# A minibinder against a Streptomyces peptidase inhibitor

## The covered surface

The surface covered by the binder lay in the C-terminal part of the target, a peptidase inhibitor from Streptomyces. It comprised a β-strand, the loops on either side and nearby helical residues.

Target sequence: MNLRRKIAVTVSALAMTVGGGILTAPPAAADEPCGSNKLCLYRSTLYRTMEFSTGSVNDCWMSSAYNLTDPYAGIMSYRNNLGVKATLWYYGSGAEHAPSSWIGPVVSIAPGGASSNTTGGDAVFNFSTKICTGSQKPWVF

Starting 66-residue minibinder: MSEEEKFREAKIKAIRKLSPLIEDSDDSIILKFSMEGDYFIAKITINSGGPIEYTYKYKIDELLKQ

Modelled complex:
Amino acid sequence: MNLRRKIAVTVSALAMTVGGGILTAPPAAADEPCGSNKLCLYRSTLYRTMEFSTGSVNDCWMSSAYNLTDPYAGIMSYRNNLGVKATLWYYGSGAEHAPSSWIGPVVSIAPGGASSNTTGGDAVFNFSTKICTGSQKPWVF
Amino acid sequence: MSEEEKFREAKIKAIRKLSPLIEDSDDSIILKFSMEGDYFIAKITINSGGPIEYTYKYKIDELLKQ
């Protein structure tokens, strides 16, 4: 049995169904599903507080435009339902169109990749400057 | 240079050494950083076939000279 494959599928499904049966909290605590063929980035753990979703497979976005840059709670969970990878990048200094001005990628999320809790991954999820999909680079306008 | 500035500069230099591995991979890859005494620690988690973690230790003074 491939434990990795079973863990990834089972944990996500079971965690969400059990939570629904004992709900005493307002709906804001509920999982926000990620659509098919979307990248979804969440401000809370357990796929809550979705701040960014895209179906675009070759583009970049500023993390700060979507409330995803915070020293304590940036991207706290994610699902990549796209058919392409997603990457996170820091801006260093210099001209934004120059490759040397960008630092990264510091995260790559393969297609189908998900995490319910990024806090064990440290600050790389708190301070990214751009989110990119596919092979797009943060210095391309 | 303050301790915070050393950590930030060491992180930038370590990312520049390691990011080509991330960019060229088809796997999910996450960098994690910490400091331990005189060392800057970078851990790479690769999730191909099950989680694999590599640890890179850099002596901070040597890393900052690069």

All structures here were predicted, and every judgement of binding came from scoring those models rather than from experiment.

In the starting model, binder strand 1 paired with the target strand through backbone hydrogen bonds, from Ile29 to target Ser108 and from Leu31 to target Val106. Binder helix 1 lay alongside, over the target's Ile103–Pro105 loop. Each variant was made from, and compared with, the best design at that point, called the working design.

## Helix 1 and the ends of strand 1

The first variant combined Ser19→Phe and Glu23→Gln in helix 1 with Ile29→Lys in strand 1, and predicted affinity fell. It could not be placed reliably on the target, so its new contacts were unknown. Ser19 had hydrogen-bonded to the backbone of target Gly104, and Glu23 had formed a salt bridge with target Lys137. Phenylalanine lacks the hydroxyl and glutamine the charge, so either loss may have contributed.

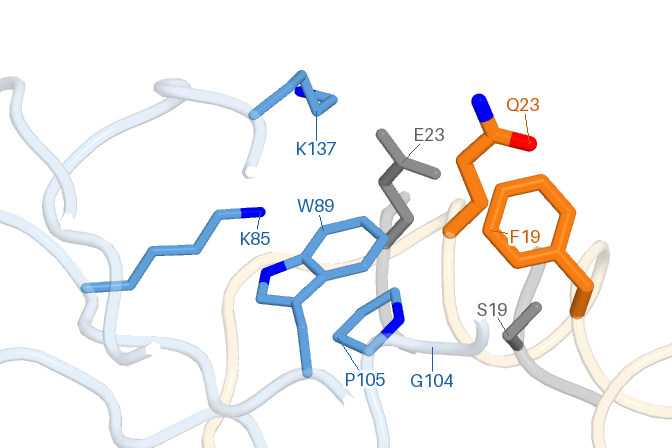
Ser19→Phe and Glu23→Gln overlaid on the earlier pose near target Gly104, Pro105 and Lys137, with old side chains gray, new ones orange and target residues blue. These views use one predicted model apiece and draw its polar contacts as dashes; only those that persist from model to model count as bonds in the text.

With Arg16→Glu and Glu23→Leu, both in helix 1, predicted binding was weaker. No dependable pose emerged. Arg16 had donated a hydrogen bond to the backbone of target Ser100, which a glutamate side chain cannot ordinarily do, and leucine could not pair with target Lys137.

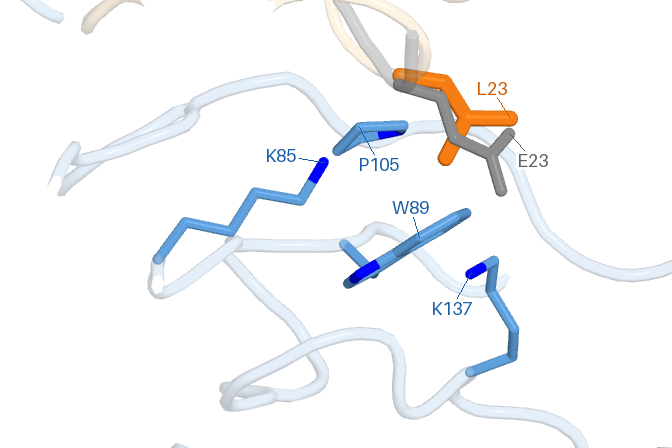
Glu23→Leu beside target Lys85, Trp89, Pro105 and Lys137.

Phe33→Arg in strand 1, together with Gly50→Trp in a loop, made the modelled interface deteriorate sharply. The binder's position became uncertain. Phe33 had packed against target Val124, a nonpolar partner poorly suited to arginine. Gly50 had no steady target contact, although tryptophan there might have strained the binder's own fold. The starting design remained the working design.

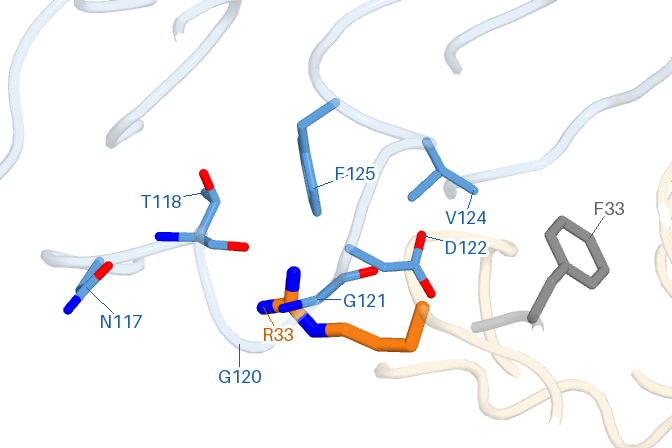
Phe33→Arg overlaid on the earlier pose near target Asp122, Val124 and Phe125.

## Where the helix meets the paired strands

The next variant carried Ile22→Val in helix 1 and Ile29→Val in strand 1, and predicted affinity rose greatly. Val22 still lay against target Pro105 and Ser108, but touched Val107 in place of Val106. Val29 kept the backbone bond to Ser108, while binder Ile15 lost contact with target Tyr90. Valine retains isoleucine's branched, nonpolar character with less bulk, which may have let the binder sit more comfortably against the target strand. Neither mutation was tested alone, and both passed into the working design.

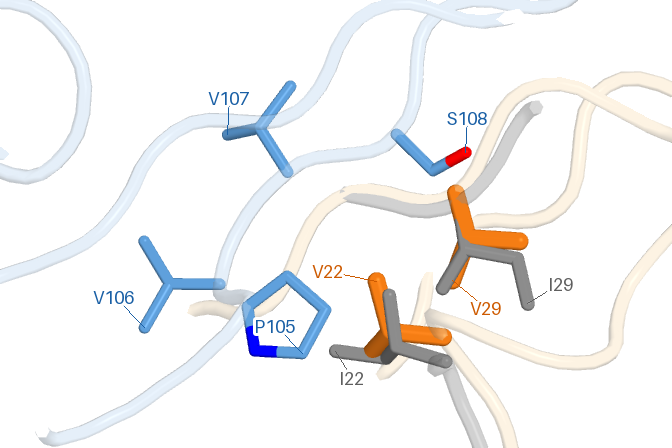
Ile22→Val and Ile29→Val along target Pro105, Val106, Val107 and Ser108.

Predicted binding was much weaker after Ile15→Asn in helix 1 and Leu31→Glu in strand 1. The prediction did not settle on a pose. Both original side chains had rested on target Val106, and Ile15 also on Ile103. Covering this hydrophobic patch with an amide and a carboxylate would probably cost hydration without providing polar partners in return.

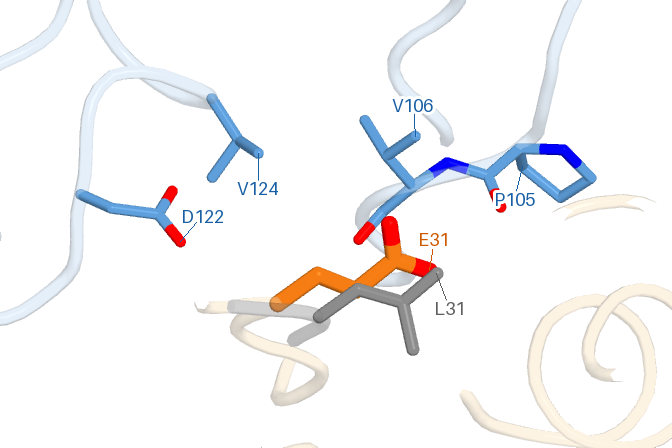
Leu31→Glu overlaid on the earlier pose near target Val106, Asp122 and Val124.

Val22→Trp, Ser28→Leu and Lys32→Arg together lowered predicted affinity steeply. The resulting complex was too uncertain to interpret. Tryptophan may have been too large for the place Val22 had occupied against target Pro105, Val107 and Ser108. Ser28, in the loop before strand 1, had hydrogen-bonded to the backbone of target Ala110, and leucine offered no equivalent hydroxyl. The mutation at strand position 32 kept its positive charge.

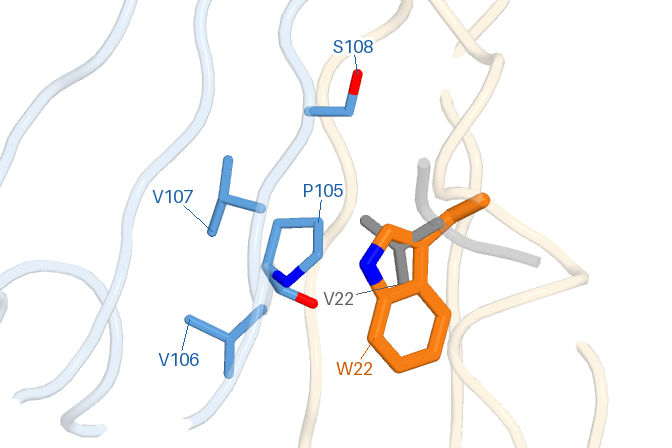
Val22→Trp overlaid on the earlier pose against target Pro105 to Ser108.

When Ser28→Leu was paired instead with Lys32→His, the modelled interface deteriorated severely. Leu28 made a backbone bond to target Ser108 in place of serine's bond to Ala110. His32 bonded to the backbone of target Gly120, giving up lysine's packing on Gly121 and Asp122, and binder Ile30 lost contact with target Val107. The new bonds apparently did not compensate for these shifts at both ends of the strand.

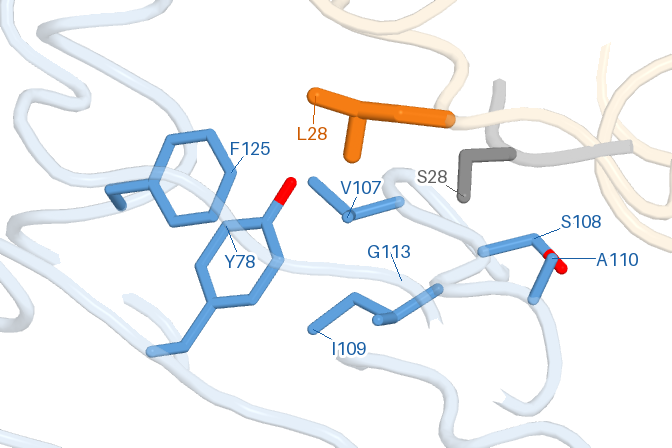
Ser28→Leu among target Tyr78, Ser108, Ile109 and Ala110.

## Along strand 1

Phe33→Tyr in strand 1 and Lys65→Ala in helix 2 gave stronger predicted binding. Tyr33 only grazed target Ala123 and Val124, where phenylalanine had packed on Val124, and position 65 had no steady target contact in either form. Elsewhere, binder Val22 gained contact with target Val106. Tyrosine preserved the aromatic ring, but the local contacts did not explain the gain. This variant became the working design.

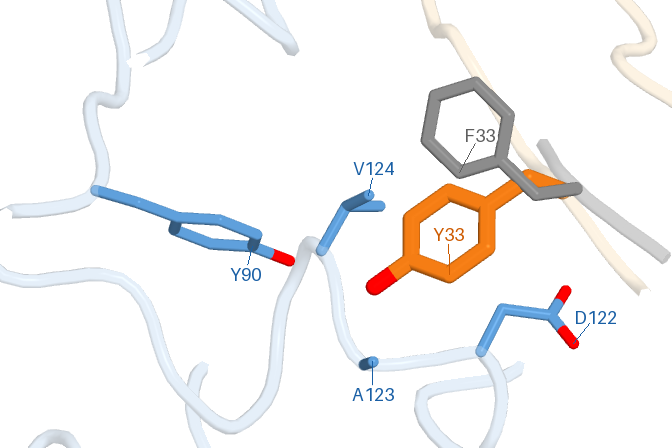
Phe33→Tyr near target Tyr90, Asp122, Ala123 and Val124.

A variant bearing Asp26→Gln, Ile30→Ala and Leu31→Pro showed a large fall in predicted affinity. Its placement was unreliable. Asp26, in the loop, had only brushed target Ala110, but strand residue Ile30 had packed against target Val107 and Phe125, which alanine would struggle to reach. Proline lacks a backbone NH and distorts β-strands, so it probably disturbed the pairing with target Val106.

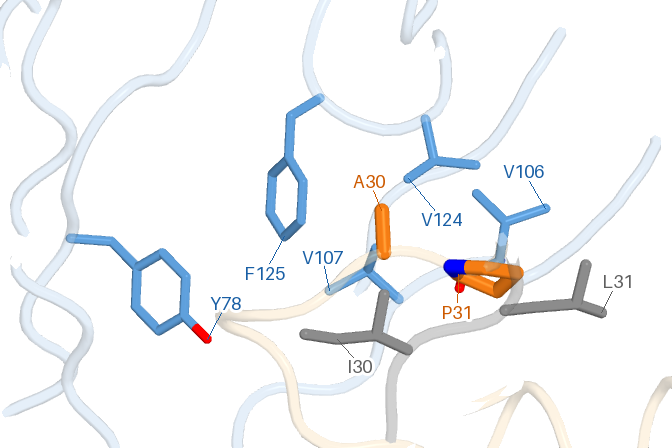
Ile30→Ala and Leu31→Pro overlaid on the earlier pose near target Val106, Val107 and Phe125.

The modelled interface deteriorated markedly with Val22→His, Glu23→Asp and Ile30→Leu. No trustworthy arrangement was obtained. Histidine put a polar ring where valine had fitted against target Pro105 through Ser108. The other mutations were conservative, yet aspartate might fall short of target Lys137, and leucine branches differently from the isoleucine that had met Val107 and Phe125.

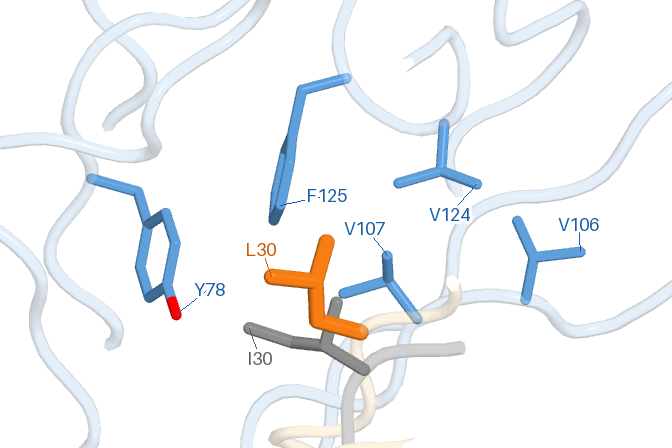
Ile30→Leu overlaid on the earlier pose near target Tyr78, Val107 and Phe125.

Val29→Ala, Leu31→Asn and Lys32→Ile, all in strand 1, left predicted binding far weaker. The model gave no clear docking position. Positions 29 and 31 had supplied the backbone pairing with target Ser108 and Val106, and alanine and asparagine favor strands less than the residues they replaced. Isoleucine also could not maintain the salt bridge that Lys32 made with target Asp122 in the working design.

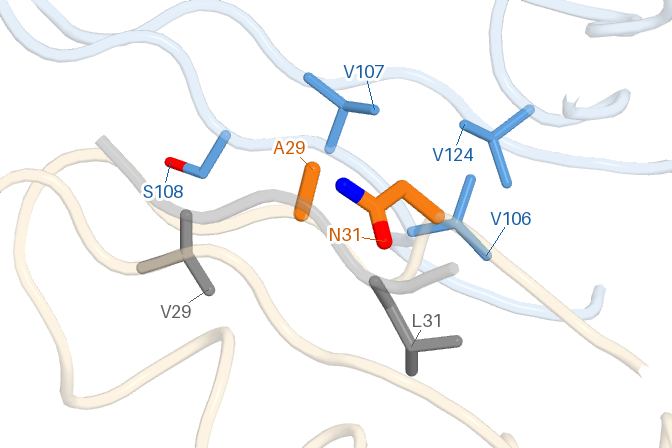
Val29→Ala and Leu31→Asn overlaid on the earlier pose along target Val106, Val107 and Ser108.

Following Val22→His, Val29→Ser and Lys32→His, predicted affinity dropped substantially. The pose was again in doubt. Both valines had been exchanged for polar residues, possibly spoiling the helix packing and the strand pairing around target Ser108. Histidine, being mostly neutral, was also unlikely to reproduce lysine's salt bridge with target Asp122.

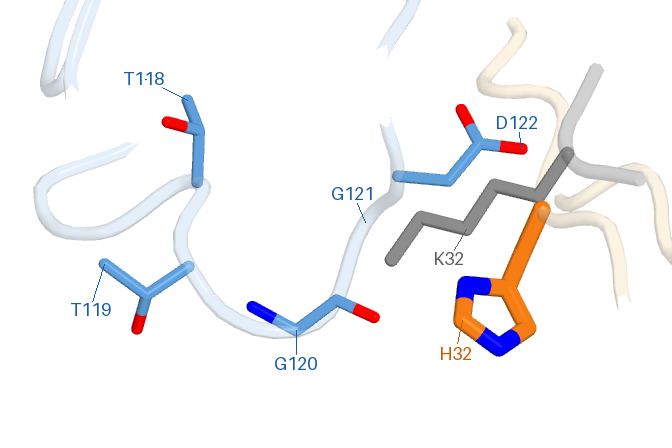
Lys32→His beside target Thr118 to Asp122.

## The flanking loop and the helix–strand face

With Ser28→Thr in the loop, Lys32→Glu in strand 1 and Asn47→His in strand 2, the modelled interface improved. Thr28 kept the hydrogen bond to the backbone of target Ala110 and added packing against Ile109, as might be expected from a hydroxyl accompanied by a methyl group. Glu32 still touched target Asp122, but replaced the salt bridge with a close approach of like charges. Position 47 made no steady target contact before or after.

Threonine offered the most plausible explanation, although no variant isolated it. The result did show that the salt bridge was dispensable in this combination. All three mutations were carried into the working design.

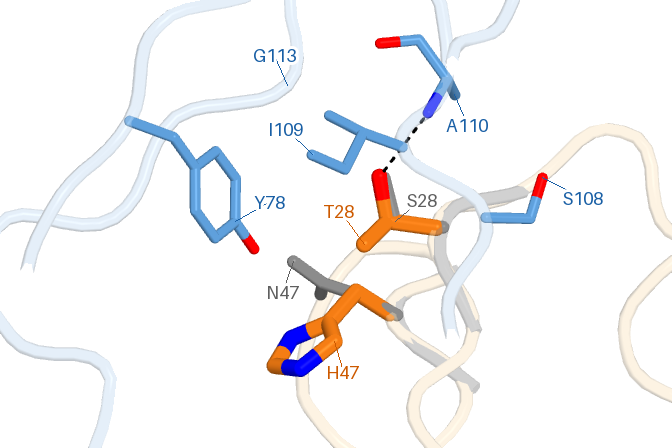
Ser28→Thr and Asn47→His, shown with target Tyr78, Ser108, Ile109 and Ala110.

Glu23→Asn in helix 1 and Ile30→Thr in strand 1 produced much weaker predicted binding. The binder could not be located with confidence. Asparagine removed the charge that had paired with target Lys137. Threonine kept isoleucine's branching but brought a smaller, more polar side chain to the hydrophobic surface of target Val107 and Phe125.

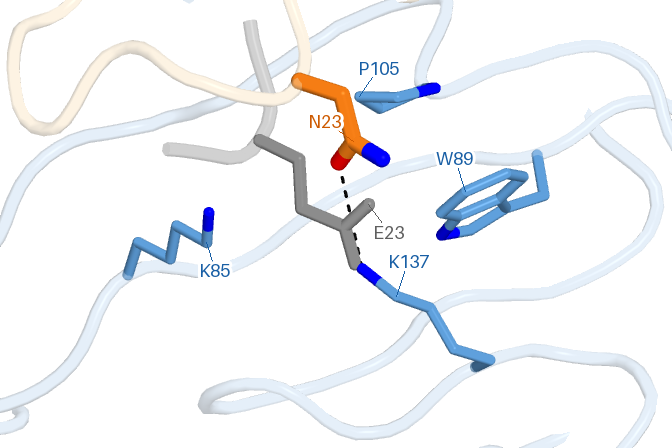
Glu23→Asn beside target Lys85, Trp89, Pro105 and Lys137.

For Ser19→Glu in helix 1 with Val29→Ile in strand 1, predicted affinity fell heavily. Glu19 retained a hydrogen bond and packing with target Gly104 but no longer touched Pro105, and Ile29 kept the backbone bond to Ser108. Meanwhile, binder Ile15 lost contact with target Val106, and Val22 with both Val106 and Val107. Added bulk at one or both mutated sites may have eased the helix away from the target strand, even though the hydrogen bonds survived.

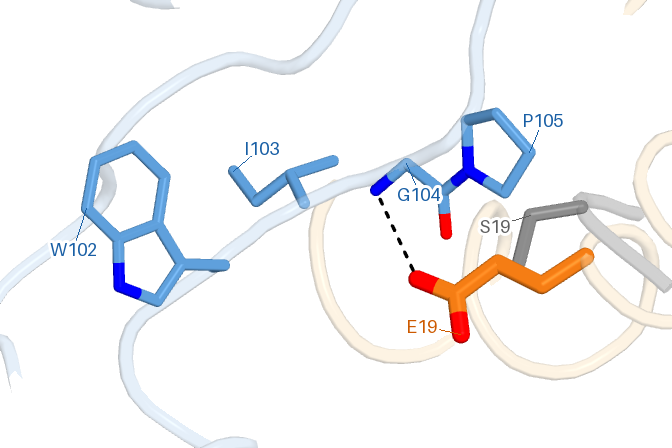
Ser19→Glu beside target Trp102, Ile103, Gly104 and Pro105.

Arg16→Ala, Ser19→Leu and Ile30→Thr caused the modelled interface to deteriorate greatly. No credible pose was found. The helix mutations removed the side chains that had bonded to the backbone of target Ser100 and Gly104, while threonine again reduced the nonpolar surface offered to target Val107 and Phe125. Their separate effects could not be distinguished.

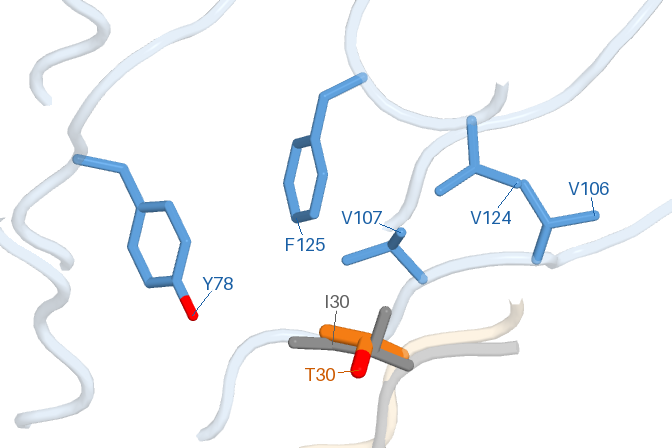
Ile30→Thr overlaid on the earlier pose near target Tyr78, Val107 and Phe125.

## The interface as a whole

The best design carried Ile22→Val, Ser28→Thr, Ile29→Val, Lys32→Glu, Phe33→Tyr, Asn47→His and Lys65→Ala. Its predicted binding was far stronger than that of the starting design, and its interface was modelled with confidence.

Final sequence: MSEEEKFREAKIKAIRKLSPLVEDSDDTVILEYSMEGDYFIAKITIHSGGPIEYTYKYKIDELLAQ

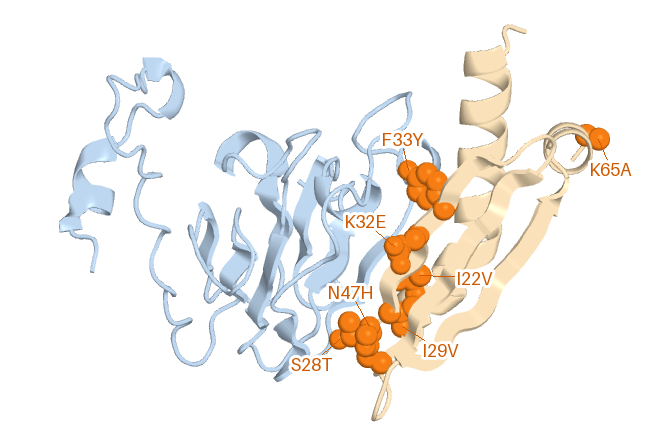
The final complex, with the target pale blue, the binder pale orange and side chains that differ from the start as orange spheres.

Because mutations were always made in groups, preferences at single positions remained inferences. The predictions favored a binder strand paired with target Val106 and Ser108, with valine at position 29 and leucine at 31. They favored hydrophobic cover around this pairing: Ile12 and Ile15 on target Ile103, Ile15 and Leu31 on Val106, a compact Val22 against Pro105 through Ser108, Ile30 on Val107 and Phe125, and an aromatic residue at 33 on Val124.

The favored polar contacts were Arg16 with the backbone of target Ser100, a small Ser19 with Gly104, Glu23 with Lys137, and Thr28 with Ala110 and neighbouring Ile109. A positive charge opposite target Asp122 was not required. The predictions argued against bulky residues at binder positions 19 and 22, polar or charged residues on the hydrophobic patch, proline in the paired strand, loss of the hydroxyl at 28, and shortening or neutralizing Glu23.